The target is the putative type II restriction enzyme MjaVIP from Methanocaldococcus jannaschii.

Target sequence: MLHFGGFIMEINHISKILEKEREEYIRNKVEEYLKQGFSKDDAVNKANQSWRTYIGHRIQDVIYNLLKKFLKDSGLKVTTDKALNNRNLPEELDKVKRLIAINYGEYLFLPDADVIVYKVENNDIKIIAIISVKNSFRERRFETTYWKLKLKESPVTSHIKVFLATPDKDNEISYKCPNGKPKKMRIILEYELDGIYFLKEDFEETEKAKHFGKIVEDIIEISKKL

Starting minibinder: SDLEARAKMLIEFAEYLIRLAEELLEEGRPEFAIEWLKMAVRFLQLALELARKNNLDELAERIEKLIERAKELIERAEKIKES

Co-folded model of the target and the binder:
């Protein structure tokens, strides 16, 4: 822990890095949409949506690469839902896909899991955790908790930890209400999920709500119990 | 050793950040690239501290060269930003 103190500090600043470029990105996109014939209001709305999509993919990519690099010496492998949706999957990833899929009768669906951590032991694959990456909570705010509940319904998936990773840039779950009570969304997410990992320095810390830099250690500890 | 493995993890992640910054420079986003490069330098400095504490001279030399490269990329990105 202590010898990774500088690591934890630097990782928590990811959201600050991402926000520095927001104004220029949005300005350029507004100009692009205006040239395409959109009204000013429509261009602004489209530019903001474009930014949210762009930055969400960037955060996910950074998290994927961080976990891949820092977990490999512990015998842990990392993949993504995007990789699992490819048509020509290697046998190992096909097994990972089958192990996390939810059965809806004649249909199989993957949970909305951005990053998946697993290990291979004696030709068997064990899913350790899935990490959902959310930049904001405007739509689909409880989708992660839904997938946690679905995974708990089966004994073959009930062990899988479900984590939320977020910069929470709009402070939707970071702080208590002015009356001192936690926000409703924070209460529900913290109760249902196995952990919330913040990509920023300042938020209300609890046993389940931690700095993102601690996720590596937590995943390694969980994997040893399986 | 355990400290050597930790230094190597920090180096590998910093190398990813450098590659990310190089892609952003090619996309014409030097301000964004600079911020990722600064983070890469900080991770490399943490790795250098670990390497020096454990007398890993070859690794420390490798890390120092990576820091120099990242700083040169920052300087190049700053010039692009100003033009």
């Amino acid at each position: 822990m202590l010898h990774f103190g500088g690591f934890i500090m630097e990782i928590n600043h990811i959201s600050k890095i991402l926000e520095k470029e927001r104004e220029e990105y949005i300005r350029n996109k507004v100009e692009e949409y205006l040239k395409q014939g959109f009204s000013k209001d429509d261009a602004v709305n489209k530019a903001n949506q474009s930014w949210r999509t762009y930055i969400g993919h960037r955060i996910q990519d950074v998290i994927y690469n961080l976990l891949k690099k820092f977990l490999k010496d512990s015998g842990l492998k990392v993949t993504t839902d995007k990789a699992l949706n490819n048509r020509n999957l290697p046998e190992e990833l096909d097994k990972v896909k089958r192990l996390i899929a939810i059965n809806y009768g004649e249909y199989l669906f993957l949970p909305d899991a951005d990053v998946i951590v697993y290990k291979v032991e004696n030709n068997d694959i064990k899913i350790i955790a899935i990490i959902s990456v959310k930049n904001s909570f405007r739509e689909r705010r409880f989708e992660t908790t839904y997938w946690k509940l679905k995974l708990k319904e089966s004994p073959v998936t009930s062990h899988i930890k479900v984590f939320l990773a977020t910069p929470d840039k709009d402070n939707e779950i970071s702080y208590k209400c002015p009356n001192g009570k936690p926000k409703k969304m924070r209460i529900i997410l913290e109760y249902e999920l196995d952990g919330i990992y913040f990509l920023k320095e300042d938020f209300e810390e609890t046993e389940k709500a931690k700095h993102f830099g601690k996720i590596v250690e937590d995943i390694i500890e969980i994997s040893k119990k399986l | 050793s355990d400290l050597e493995a930790r230094a190597k993890m920090l180096i590998e992640f910093a190398e990813y950040l450098i590659r990310l910054a190089e892609e952003l420079l090619e996309e014409g986003r030097p301000e964004f690239a600079i911020e990722w490069l600064k983070m890469a330098v900080r991770f490399l400095q943490l790795a250098l501290e670990l390497a020096r504490k454990n007398n890993l001279d070859e690794l420390a030399e490798r890390i120092e060269k990576l820091i120099e490269r990242a700083k040169e990329l920052i300087e190049r990105a700053e010039k692009i930003k100003e033009s």

Every structure and effect on binding here is a computed estimate, presumably reasonable, rather than a measurement.

Does Ala5→Lys + Lys8→Glu + Leu10→Phe + Glu31→Lys in the binder improve binding? Yes, it is predicted to, and this becomes the best design so far. On the binder's first helix, Lys5 gains a salt bridge with target Asp73, Phe10 reaches target Phe7 as well as Phe70, and position 8 stays clear of the interface. On the second helix, Glu31 sat near the target's like-charged Glu21 and Glu24, whereas Lys31 pairs with Glu24. Better charge matching plausibly helps, though no single mutation can take the credit.

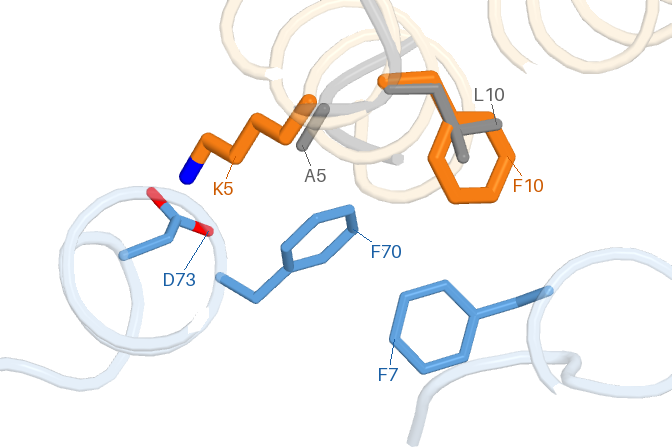
Leu10→Phe and Ala5→Lys, with old side chains gray, new ones orange, and target Phe7, Phe70 and Asp73 blue. The close-ups each come from a single predicted structure, whose polar contacts are dashed; some don't hold up in repeat predictions, and the text doesn't count them.

Does Met9→Leu + Phe10→Leu + Phe43→Ile favour or disfavour binding? It disfavours predicted binding and is dropped. Each position gives up a target neighbour: 9 loses Asp73, 10 loses Phe70, and 43, on the second helix, loses Ile11. The shorter side chains may cover this largely hydrophobic surface less fully.

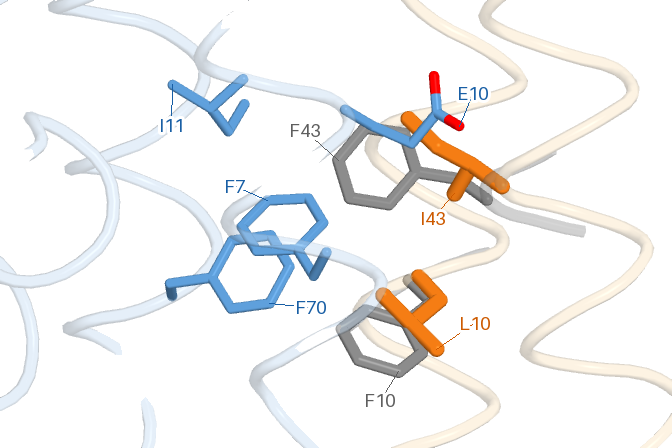
Phe43→Ile and Phe10→Leu beside target Phe7, Glu10, Ile11 and Phe70.

Is Arg6→Trp + Glu12→Asp + Phe13→Tyr + Trp36→Val + Leu46→Lys worth synthesizing for tighter binding? No, it is expected to bind far worse. Previously, binder Phe13 and Trp36 covered hydrophobic target residues including Leu66 and Ile14, and Glu12 paired with target Lys72. Disturbing these may be costly, but the variant cannot be placed reliably, so the cause stays open.

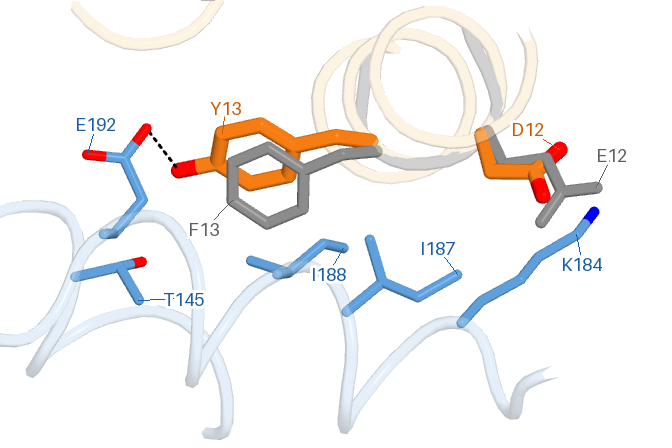
Phe13→Tyr and Glu12→Asp, with the old binder overlaid on the new pose, near target Thr145, Lys184, Ile187, Ile188 and Glu192.

Does Lys5→Arg + Leu20→Trp + Lys31→Asp + Met39→Tyr + Leu46→Met strengthen binding? No, predicted binding is far worse. Asp31 puts an acid where lysine paired with target Glu24, and bulky rings replace side chains that lay against target Arg58, Ile14 and Ile17. Repulsion and crowding are only guesses, since the new pose is uncertain.

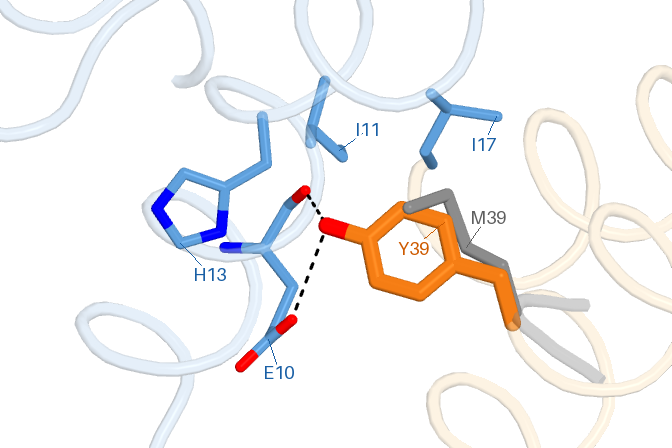
Met39→Tyr, with the old binder overlaid on the new pose, near target Glu10, Ile11, His13 and Ile17.

Does Glu8→Arg + Phe10→Leu help or hinder? Neither, by prediction, so it is not kept. Position 8 has no stable target contact with either charge, and Leu10 here touches target Phe7 and Phe70 just as the ring did.

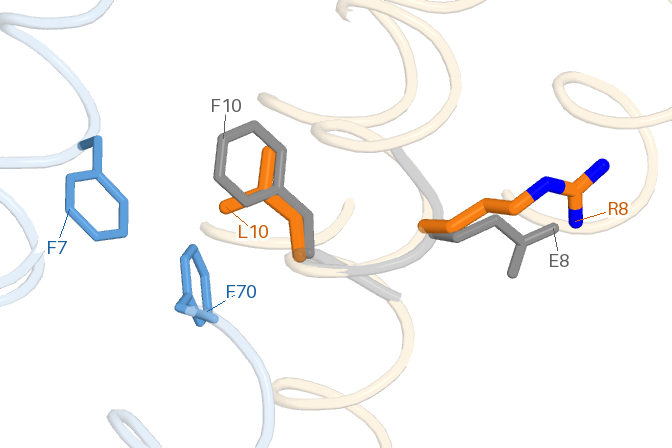
Phe10→Leu and Glu8→Arg, with target Phe7 and Phe70.

Would Phe10→Leu + Met39→Phe be worth making? Probably not; computed binding looks unchanged. On the second helix, Phe39 adds target Glu10 and His13 to methionine's contacts with Ile14 and Ile17, while Leu10 loses target Phe7. Touching more residues need not mean a better design.

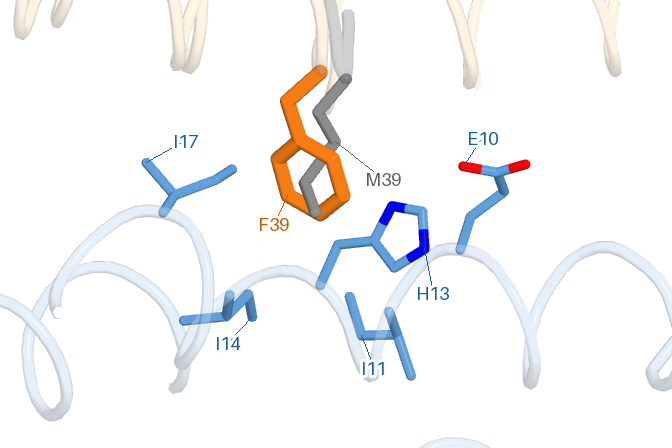
Met39→Phe among target Glu10, Ile11, His13, Ile14 and Ile17.

Does Met9→Gln + Phe10→Leu + Lys31→Tyr + Met39→Leu + Leu46→Met improve binding? Yes, the prediction improves, making this the best design so far. Gln9 still rests on target Phe70, and its amide adds hydrogen bonds to that residue's backbone and to Asp73. The longer Met46, on the second helix, reaches target Phe7 as well as Gly6. Leu39 trades target Ile14 for Glu10, and Tyr31 gives up the salt bridge to target Glu24. The new hydrogen bonds and packing may outweigh that loss, but the trial cannot separate them.

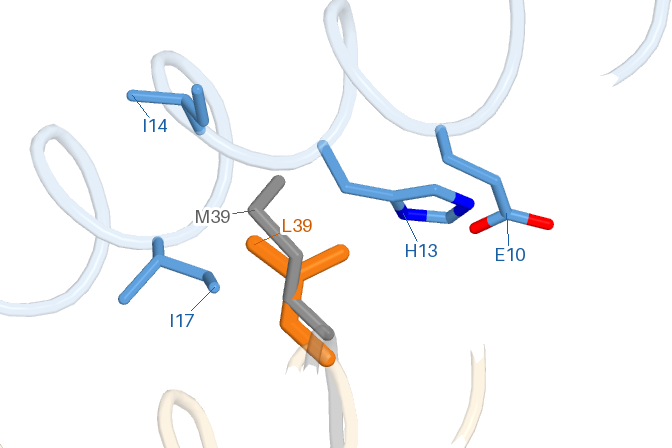
Met39→Leu beside target Glu10, His13, Ile14 and Ile17.

Which way does Tyr31→Lys + Phe43→Trp push binding? It weakens it in the prediction and is set aside. Lys31 regains target Glu24, and Trp43 extends to target Phe70, but binder Phe13 loses its own contact with Phe70. The larger ring may be competing with its neighbour for the same surface.

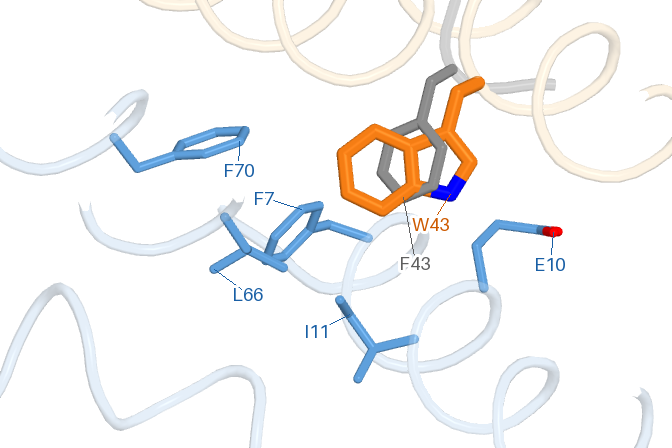
Phe43→Trp among target Phe7, Glu10, Ile11, Leu66 and Phe70.

Is Leu24→Tyr worth synthesizing? Yes, likely so: predicted binding improves, and this becomes the best design so far. Near the end of the first helix, leucine only grazed target Tyr54 and Arg58. Tyrosine lies against target Glu21 and hydrogen-bonds to both Glu21 and Arg58, although binder Leu20 loses touch with Arg58. This lone mutation earns the credit, probably because its ring carries a hydroxyl out to charged groups that leucine cannot engage.

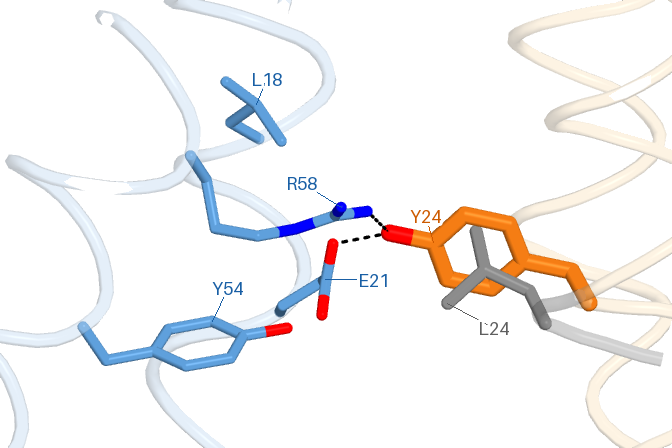
Leu24→Tyr with target Leu18, Glu21, Tyr54 and Arg58.

Does Tyr24→Leu + Glu27→Asp + Tyr31→Arg improve binding? No, it is predicted to be roughly neutral and is not adopted. Tyr24's hydrogen bonds vanish, position 27 remains off the interface, and Arg31 only brushes target Glu24. Arg29 in the binder's loop gains a hydrogen bond to target Tyr54, which might compensate, though it also approaches the like-charged Arg58.

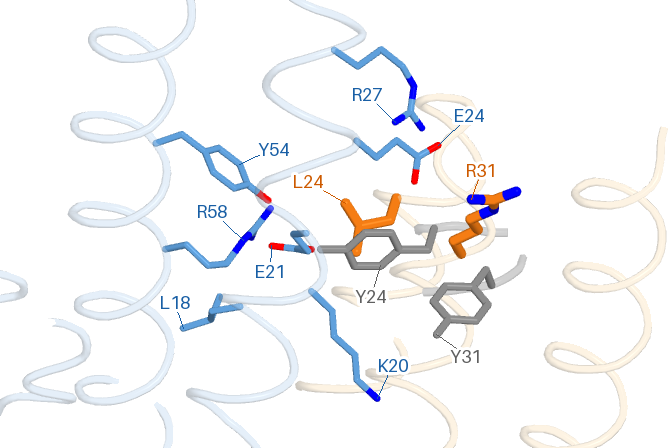
Tyr24→Leu and Tyr31→Arg near target Lys20, Glu21, Glu24, Tyr54 and Arg58.

Does Gln9→Lys + Tyr24→Leu + Tyr31→Lys favour or disfavour binding? It is predicted to disfavour it. Lys9 and Lys31 form salt bridges with target Asp73 and Glu24, but the hydrogen bonds of Gln9 and Tyr24 are gone. Charge pairs must compete with water, and these apparently do not repay the loss.

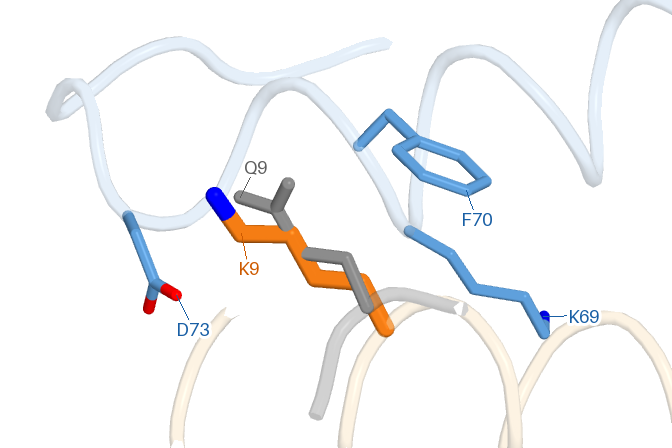
Gln9→Lys beside target Lys69, Phe70 and Asp73.

Should we make Tyr24→Leu + Tyr31→Lys + Glu35→Leu for a tighter binder? No, it is expected to bind far worse. On the second helix, Glu35 lay along target Ile17 and paired with Lys20. Leu35 loses Lys20 and touches target Ile14 and Ile17, Tyr24's hydrogen bonds disappear, and the binder shifts. The salt bridge may help hold the helix in register, although Glu35→Leu is not tested alone.

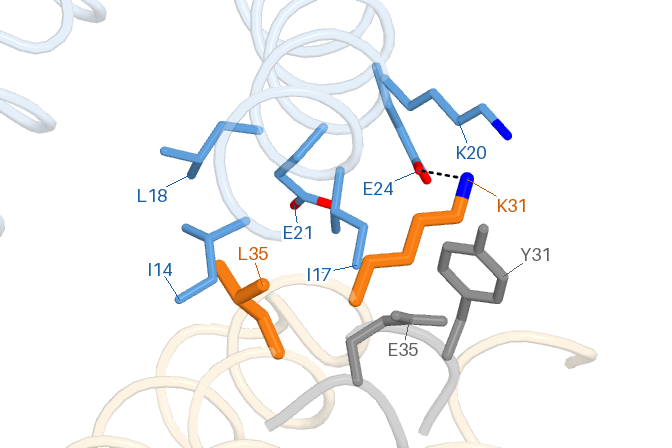
Glu35→Leu and Tyr31→Lys with target Ile14, Ile17, Lys20, Glu21 and Glu24.

Does Lys53→Leu tighten binding? No, the prediction is about the same, so lysine stays. Neither side chain makes lasting contact with the target from this far end of the second helix, and new contacts elsewhere, such as binder Leu50 with target Phe4, bring no clear gain.

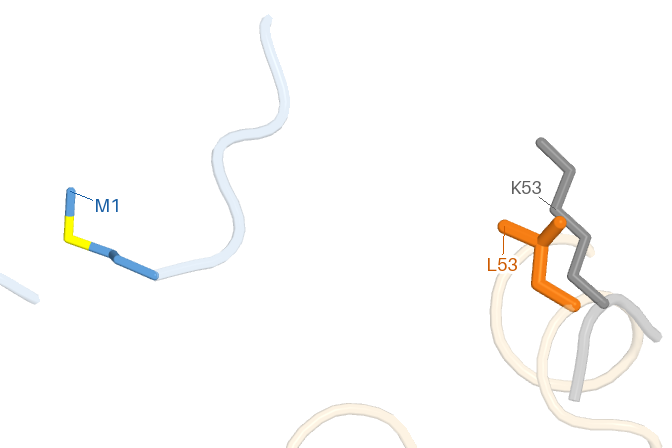
Lys53→Leu, with target Met1.

Does Lys5→His + Tyr24→Leu + Tyr31→Lys help or hurt? It hurts predicted binding slightly. His5 keeps the contact with target Asp73, Lys31 merely skims target Glu24, and Leu24 cannot hydrogen-bond to target Glu21 or Arg58. That loss may contribute, though an earlier trial tolerated it alongside other mutations.

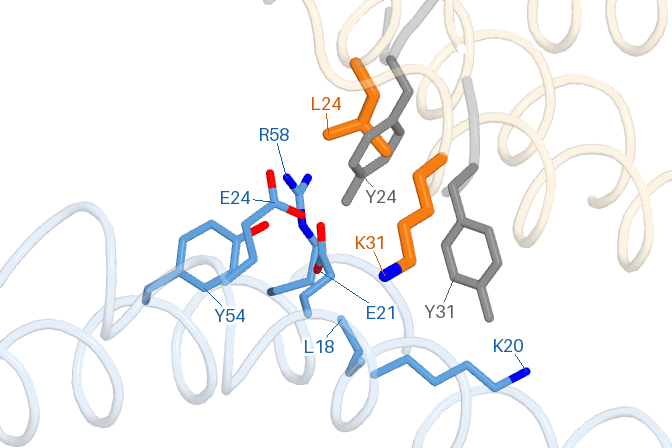
Tyr24→Leu and Tyr31→Lys near target Lys20, Glu21, Glu24, Tyr54 and Arg58.

The best design overall carries Ala5→Lys + Lys8→Glu + Met9→Gln + Leu24→Tyr + Glu31→Tyr + Met39→Leu + Leu46→Met. It is predicted to bind far better than the start, with a confidently modelled interface.

Its sequence: SDLEKRAEQLIEFAEYLIRLAEEYLEEGRPYFAIEWLKLAVRFLQMALELARKNNLDELAERIEKLIERAKELIERAEKIKES

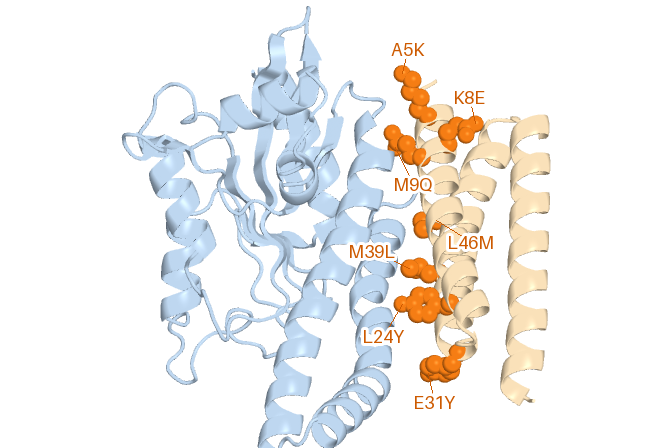
The final complex, with the target pale blue, the binder pale orange, and side chains that differ from the start as orange spheres.

So what does this target want from a binder? The predictions favour a hydrophobic centre: binder Leu10, Phe13 and Tyr16 over the target's Phe7, Val62, Leu66 and Phe70, and binder Trp36, Leu39, Phe43 and Met46 along the target helix bearing Phe7, Ile14 and Ile17. Position 10 accepts leucine or phenylalanine, and 39 tolerates several nonpolar side chains.

Around that centre, they favour polar partners: Gln9 for target Asp73 and the Phe70 backbone, Glu12 for target Lys72, Glu35 for target Lys20, and Arg42 for target Glu10. Tyr24, linking target Glu21 and Arg58, has the most direct support.

They weigh against replacing Phe43 with isoleucine or tryptophan, making position 35 hydrophobic, placing an acid at 31, or changing several central residues at once, though each warning rests on combined mutations. Nor does a new salt bridge guarantee progress: every variant that returns Tyr31 to lysine is predicted to bind worse, even when the bridge to target Glu24 forms.